Scientist: What is the target, and where does the binder sit?

Colleague: It is the DOG1 domain of the rice transcription factor TGAL7. A 66-residue minibinder with three helices lies against a mostly helical patch. All structures and binding effects here come from computation, not experiment.

Scientist: The target sequence is: ASLFDLEYGRWVEEHSKLIFQLRAALNEQMADSQLQVFVNGAMAQHDELLSLKGAIARADIFHLLCGVWATPAERCFLWLGGFRPSEAIKVMLKQVEPLSEGQLMSIYELQQAAKGTEDALSHAMDGLQQSLSDTVAAPDVAAAGGFMGHMSLAMNKISAMEDIVRQADGLRQQTLHKLQHMLTIRQAARCFVAISDYFHRLRALSTLWVAR

The starting binder is: SPVDLTPAEFISIASFLLGYRTADGGLDLDRAERDYLALAARNGDPEFAAKFLEVIEILREEQAAR

Modelled complex:
């Protein structure tokens, strides 16, 4: 297993511990200031995951994209190495009710904007993957520059794929940050719990699949 | 291609070498070779290691000619 796979496993464990504490704080109706500490911690853990993904993307973008570091059920829902922001919004929406009319409109607009960016990034990645395949399959098409030139064409395309993944991670971070600002602290706490519970359930499904 | 690389081998080398691009657009091939050999010593495939080193030498020659 790669170093990333071990670090991801540790991240999942530490994130689960924080979410357990956050859920307990919600159930005990702790003060907003205490909830804010846990919510800030959850956001920081998502920032840490982005850093881990940045490192593996530079070392082996294909390991990140193929998803062997995730359980099979999680793999079915991976989008460019992580969650799809518009789906995360869908998952959390009922868990943060009641919402004001203003909050609902803001979240809807955020979801629609995210969907548009998601579609653009997906289209760009599909094009890059096809272009890389074409480059590798047609070595005599390499432009001036010989073997170095051919290698550089492939490297440029792989680098562009890394950029697409960075933009996807940026969208994930922006989406969580904007949700946190649109929501009350108690709604934000429930939001992070809901998103975490969703992925926990996916991981648990994979256990049932293997057992059967 | 001057080295008999499968598509997967070619992409793997390209992906690895991305981390060794220099500011002038070249490659730090000495560091790339050193780091690769350290990794390969633990769990490398000798056949692929030979291909990788051939690629490094071709790239050194082409880079030096520029």
């Amino acid at each position: 297993a790669s170093l990333f796979d071990l670090e991801y496993g540790r991240w999942v464990e530490e994130h689960s511990k924080l979410i357990f504490q956050l859920r307990a704080a919600l159930n005990e109706q702790m003060a907003d200031s205490q909830l804010q500490v846990f919510v800030n911690g959850a956001m920081a853990q998502h920032d840490e995951l982005l850093s881990l993904k940045g490192a593996i993307a530079r070392a082996d973008i294909f390991h990140l994209l193929c998803g062997v570091w995730a359980t099979p059920a999680e793999r079915c829902f991976l989008w460019l190495g992580g969650f799809r922001p518009s789906e995360a919004i869908k998952v959390m929406l009922k868990q943060v009710e009641p919402l004001s009319e203003g909050q609902l409109m803001s979240i809807y607009e955020l979801q629609q904007a995210a969907k548009g960016t998601e579609d653009a990034l997906s289209h760009a990645m599909d094009g890059l993957q096809q272009s890389l395949s074409d480059t590798v399959a047609a070595p005599d098409v390499a432009a001036a520059g010989g073997f170095m030139g051919h290698m550089s064409l492939a490297m440029n395309k792989i680098s562009a794929m890394e950029d697409i993944v960075r933009q996807a991670d940026g969208l994930r971070q922006q989406t969580l940050h904007k949700l946190q600002h649109m929501l009350t602290i108690r709604q934000a706490a429930r939001c992070f719990v809901a998103i975490s519970d969703y992925f926990h359930r996916l991981r648990a499904l994979s256990t049932l699949w293997v057992a059967r | 291609s001057p080295v008999d690389l499968t598509p997967a081998e070619f992409i793997s080398i390209a992906s690895f070498l991305l981390g060794y691009r220099t500011a002038d657009g070249g490659l730090d091939l000495d560091r790339a070779e050193r780091d690769y050999l350290a990794l390969a010593a633990r769990n490398g495939d000798p056949e692929f290691a030979a291909k990788f080193l051939e690629v490094i030498e071709i790239l050194r020659e082409e880079q030096a000619a520029r």

The first variant is Leu18→Tyr/Val55→Met. Leu18, in binder helix 1, touches target Met155, Ile158 and Ser159, while Val55, in helix 3, touches target Phe147. Does it bind more tightly than the start?

Colleague: No, far less tightly, by prediction. Both positions keep their partners. Tyr18 adds hydrogen bonds to target Ser159 and Glu162, and Met55 reaches target Met151. But binder Pro2 and Phe10 lose target Phe147, and binder Ile11 loses target Leu132. The added bulk may disturb neighboring packing, though neither edit can be blamed alone. The start remains the incumbent, our best design so far.

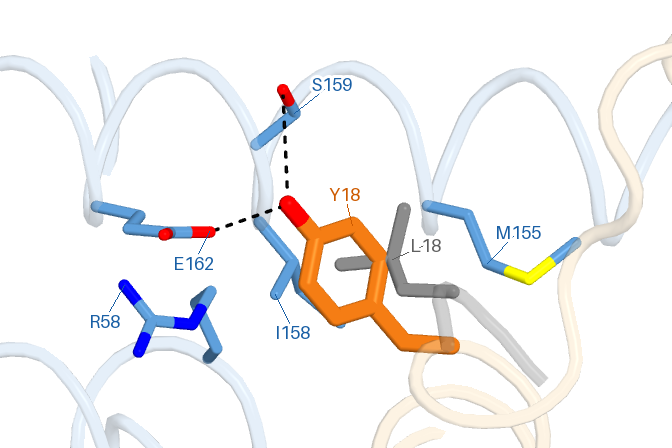
Leu18→Tyr, with the old side chain gray, the new one orange, and target residues including Met155, Ser159 and Glu162 blue. Each close-up shows one of several predicted models, with close polar atoms joined by dashes; a bond that most other predictions lack is treated as absent in the text.

Scientist: Ser15, in helix 1, only grazes target Ile158. What does Ser15→Gln do to the interaction?

Colleague: It tightens the predicted interaction. Gln15 hydrogen-bonds to target Asp60 and the Ile61 backbone, and rests against target Asp60, Phe62 and Ile158. Its longer side chain probably carries an amide to partners that serine cannot reach. This becomes the incumbent.

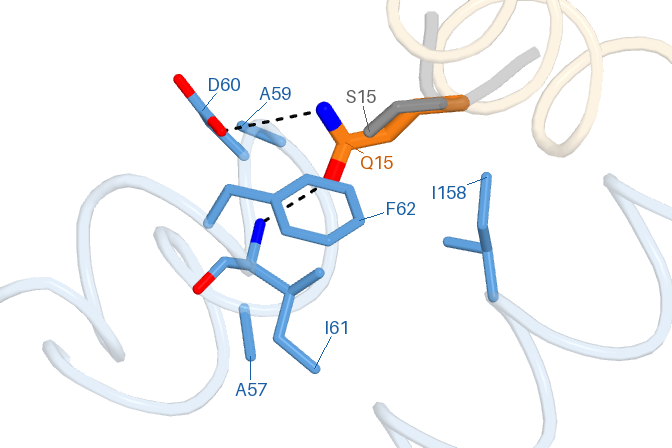
Ser15→Gln beside target Asp60, Ile61, Phe62 and Ile158.

Scientist: Ser1, at the binder's tip, has no stable target contact. Does Ser1→Gly impair binding?

Colleague: No, predicted binding is left intact. Gly1 merely brushes target Asp140, suggesting that little depends on this side chain. The edit is not kept.

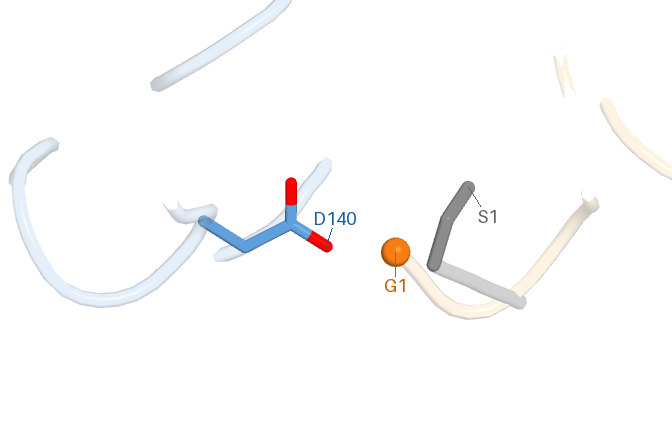
Ser1→Gly with target Asp140.

Scientist: Binder loop residue Arg21 lies against target Met155 and hydrogen-bonds to target Asn156 and the Ser152 backbone. After Arg21→Thr, is binding more or less avid?

Colleague: Far less avid, the prediction says. Thr21 scarcely reaches Met155 and makes neither hydrogen bond. Binder Gln15 also loses its hydrogen bonds and its contact with target Phe62. Threonine seems too short to anchor this loop, and new contacts from the binder's tip to target Asp140 do not compensate. Arg21 stays.

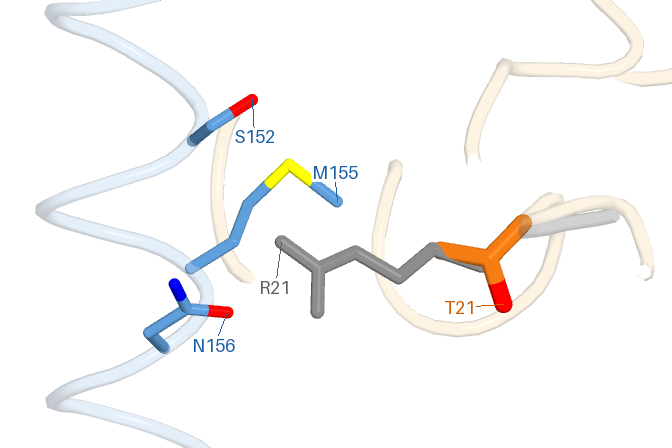
Arg21→Thr with target Ser152, Met155 and Asn156.

Scientist: Binder Val55 and Ile58, in helix 3, both touch target Phe147. Does Val55→Ser/Ile58→Val bind more tightly than the incumbent?

Colleague: Yes, more tightly, as modelled. Both smaller residues still touch Phe147, and binder Leu5 joins them. Binder Glu62 gains contact with target Met148, though binder Arg21 loses its bond to target Ser152. Less bulk may let the aromatic ring settle in better, but the edits cannot be credited separately. Both carry forward.

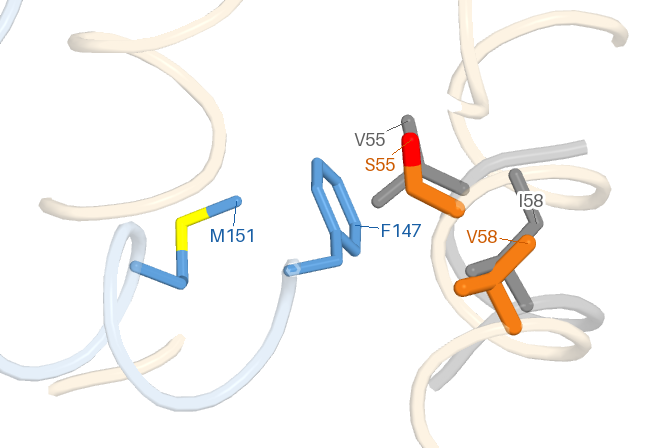
Val55→Ser/Ile58→Val with target Phe147 and Met151.

Scientist: Glu47 and Ala49, also in helix 3, make no lasting target contact. What does Glu47→Asp/Ala49→Glu do?

Colleague: Nothing notable; the computed interaction holds. Neither new residue engages the target, so the added negative charge is probably too remote to matter. The incumbent stands.

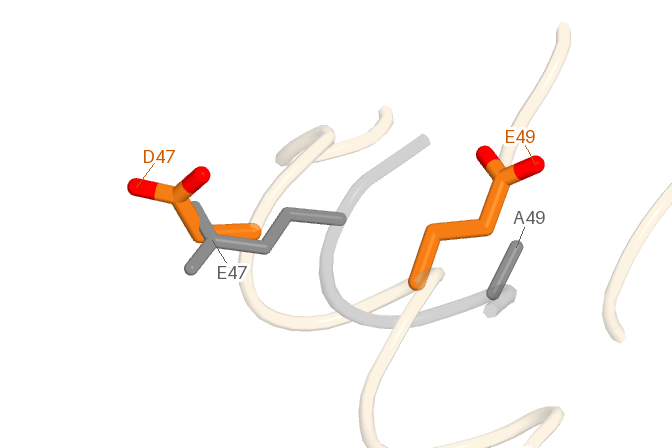
Glu47→Asp/Ala49→Glu, with no target residue near enough to draw.

Scientist: Binder Ala23, in a loop, and Ala38, in helix 2, are also off the interface. Does Ala23→Pro/Ala38→Val impair binding?

Colleague: No, binding is expected to stay intact. Proline restricts the backbone and valine adds bulk, but neither gains a target contact. The pair is not adopted.

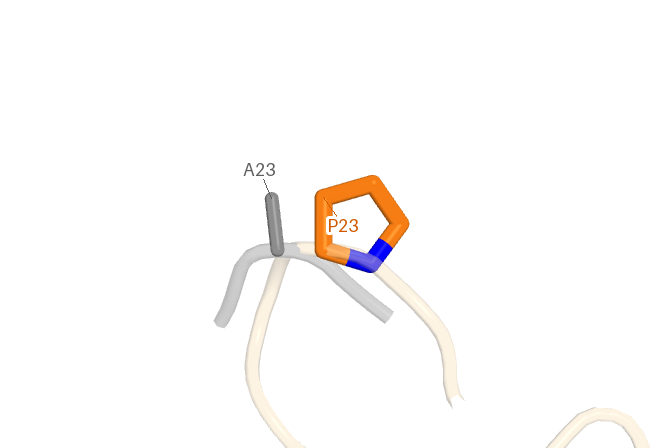
Ala23→Pro, with no target residue close enough to show.

Scientist: Binder loop residue Leu27 nestles against target Met148 and Met155. After Leu27→Phe, is binding more or less avid?

Colleague: Less avid, it seems from the prediction. Phe27 touches both methionines, and binder Arg66 gains contacts with target Gly145 and Met148, but binder Leu17 loses target Met151. The rigid ring may fit this space less well and displace its neighbors. Leu27 stays.

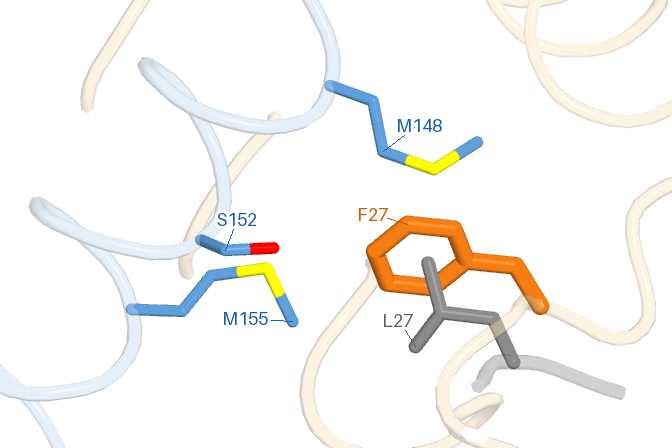
Leu27→Phe with target Met148, Ser152 and Met155.

Scientist: Next is Ser1→Met/Ile11→Thr/Ala49→Lys. Of these, only Ile11 in helix 1 engages the target, at Phe62, Leu132 and Val136. Does this variant bind more tightly?

Colleague: No, about as tightly, by computation. Thr11 keeps only target Phe62, Met1 picks up target Pro139 and Val141, and Lys49 finds no partner. Gains might offset losses, or both might be minor. The incumbent is unchanged.

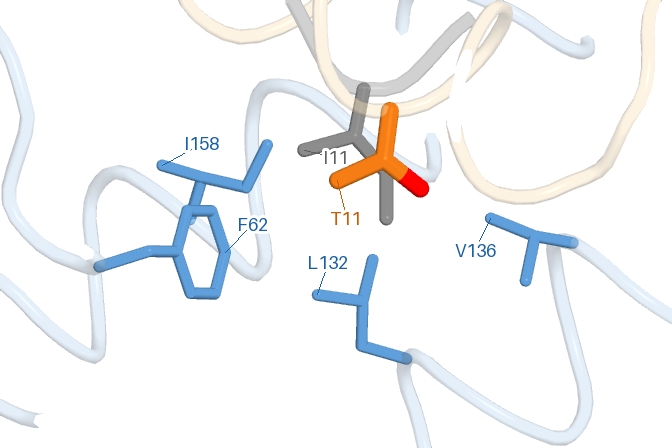
Ile11→Thr with target Phe62, Leu132, Val136 and Ile158.

Scientist: Ser1 still lacks a steady partner in this incumbent. What does Ser1→Gly do here?

Colleague: Nothing of note; the modelled interaction holds. Gly1 has no stable contact either, and shifts elsewhere, including a hydrogen bond from binder Arg21 to target Ser159, bring no clear gain. The variant is set aside.

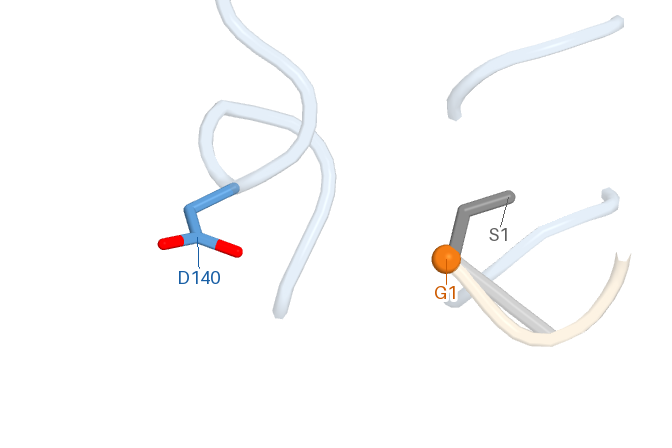
Ser1→Gly, shown with target Asp140.

Scientist: Does Glu47→Asp alone, at a position clear of the target, impair binding?

Colleague: No, predicted binding is preserved. Asp47 keeps the charge and stays off the interface, which probably explains the tolerance. The incumbent remains.

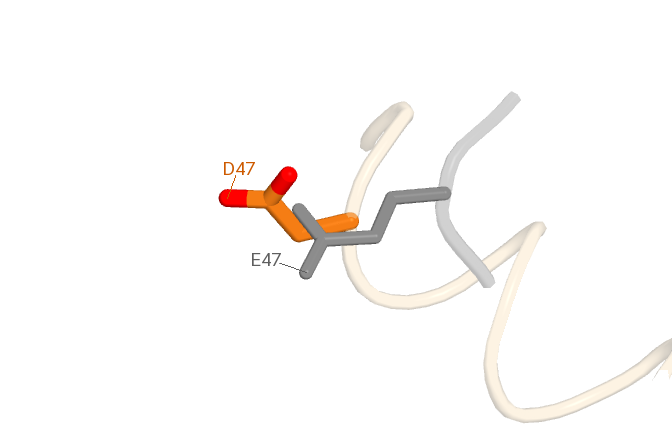
Glu47→Asp, with no target residue within drawing distance.

Scientist: Ser1→Gly/Gly19→Arg/Ala38→Val changes three residues without steady target contacts, with Gly19 in helix 1. Is binding more or less avid?

Colleague: Slightly more avid, going by the prediction. Arg19 forms a salt bridge with target Glu162 and a hydrogen bond to the backbone of target Arg58. Binder Arg21 also regains its bond to target Ser152. Gly1 and Val38 make no stable contacts and appeared in neutral variants earlier, so Arg19 is the likeliest contributor, although no variant isolates it. All three edits enter the incumbent.

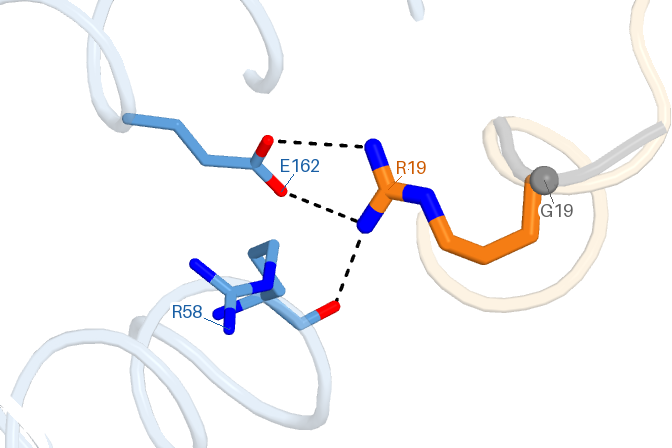
Gly19→Arg with target Arg58 and Glu162.

Scientist: Consider Ile11→Thr/Ile56→Val/Glu61→Arg. Ile11 touches target Phe62, Leu132 and Val136, while the two helix 3 residues have no regular partner. Is binding tighter than the incumbent's?

Colleague: No, it is predicted to be about as tight. Thr11 retains only Phe62, and Val56 and Arg61 stay off the target. Binder Gln15 loses target Asp60 and Ile158, and binder Arg19 sits near the like charge of target Arg58. The contacts do not explain why this costs so little. None of these edits is kept.

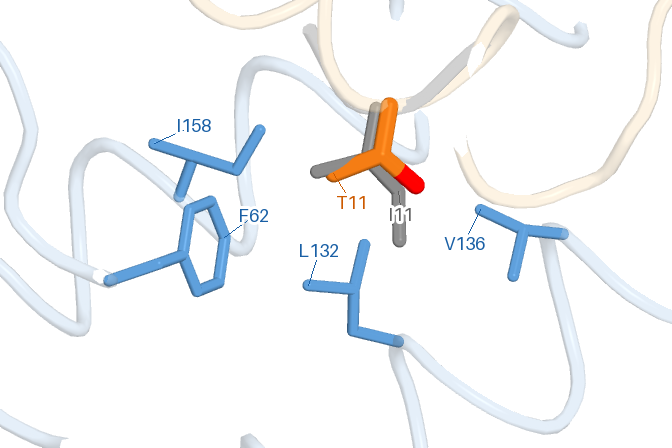
Ile11→Thr beside target Phe62, Leu132 and Val136.

Scientist: And what does Ile11→Thr/Ser12→Ala/Ile56→Val do? Ile11 starts with those same three partners, while its neighbor Ser12, like Ile56, has no steady one.

Colleague: Nothing notable; the predicted interaction holds. Thr11 again gives up target Leu132 and Val136, and Ala12 and Val56 add no contacts. Binder Val3, Pro7 and Arg19 gain packing against target Phe147, Ala137 and Arg58 respectively, which may compensate. The incumbent stands.

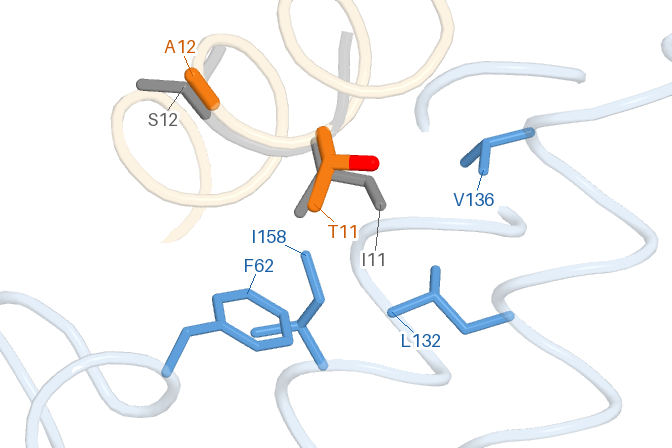
Ile11→Thr/Ser12→Ala with target Phe62, Leu132, Val136 and Ile158.

Scientist: Which design is best overall?

Colleague: The one carrying Ser1→Gly/Ser15→Gln/Gly19→Arg/Ala38→Val/Val55→Ser/Ile58→Val. It is predicted to bind far better than the start, with a confidently modelled interface.

Its sequence is: GPVDLTPAEFISIAQFLLRYRTADGGLDLDRAERDYLVLAARNGDPEFAAKFLESIEVLREEQAAR

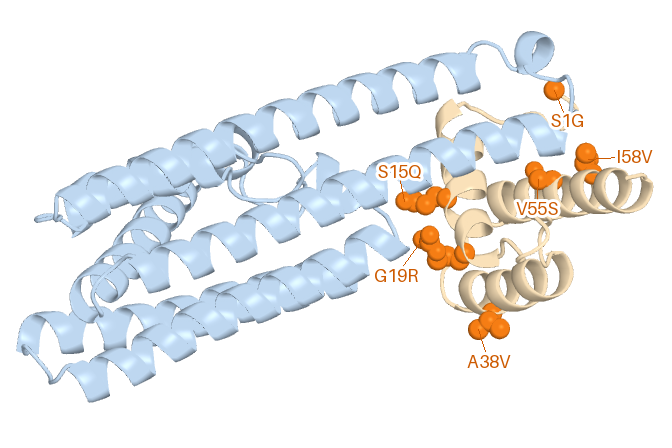
The final complex, with the target pale blue, the binder pale orange, and side chains that differ from the start as orange spheres.

Scientist: So what does this target want from a binder?

Colleague: The predictions favor a snug hydrophobic center. Binder Phe10 covers target Val136, Phe147, His150, Met151 and Ala154, while binder Leu18, Leu27 and Leu59 together cover target Phe147, Met148, Met155 and Ile158. Around Phe147, they prefer the smaller binder pair of Ser55 and Val58.

Beside that center, they favor long polar side chains: Gln15 for target Asp60 and Ile61, Arg21 for target Ser152 and Asn156, and probably Arg19 for target Arg58 and Glu162. Binder position 11 tolerates threonine in the combinations tried, and edits away from the interface change little.

They argue against shortening Arg21 to threonine, putting phenylalanine at 27, or enlarging 18 and 55 together. Each of those variants gains new contacts, but loses established ones and is predicted to bind more weakly.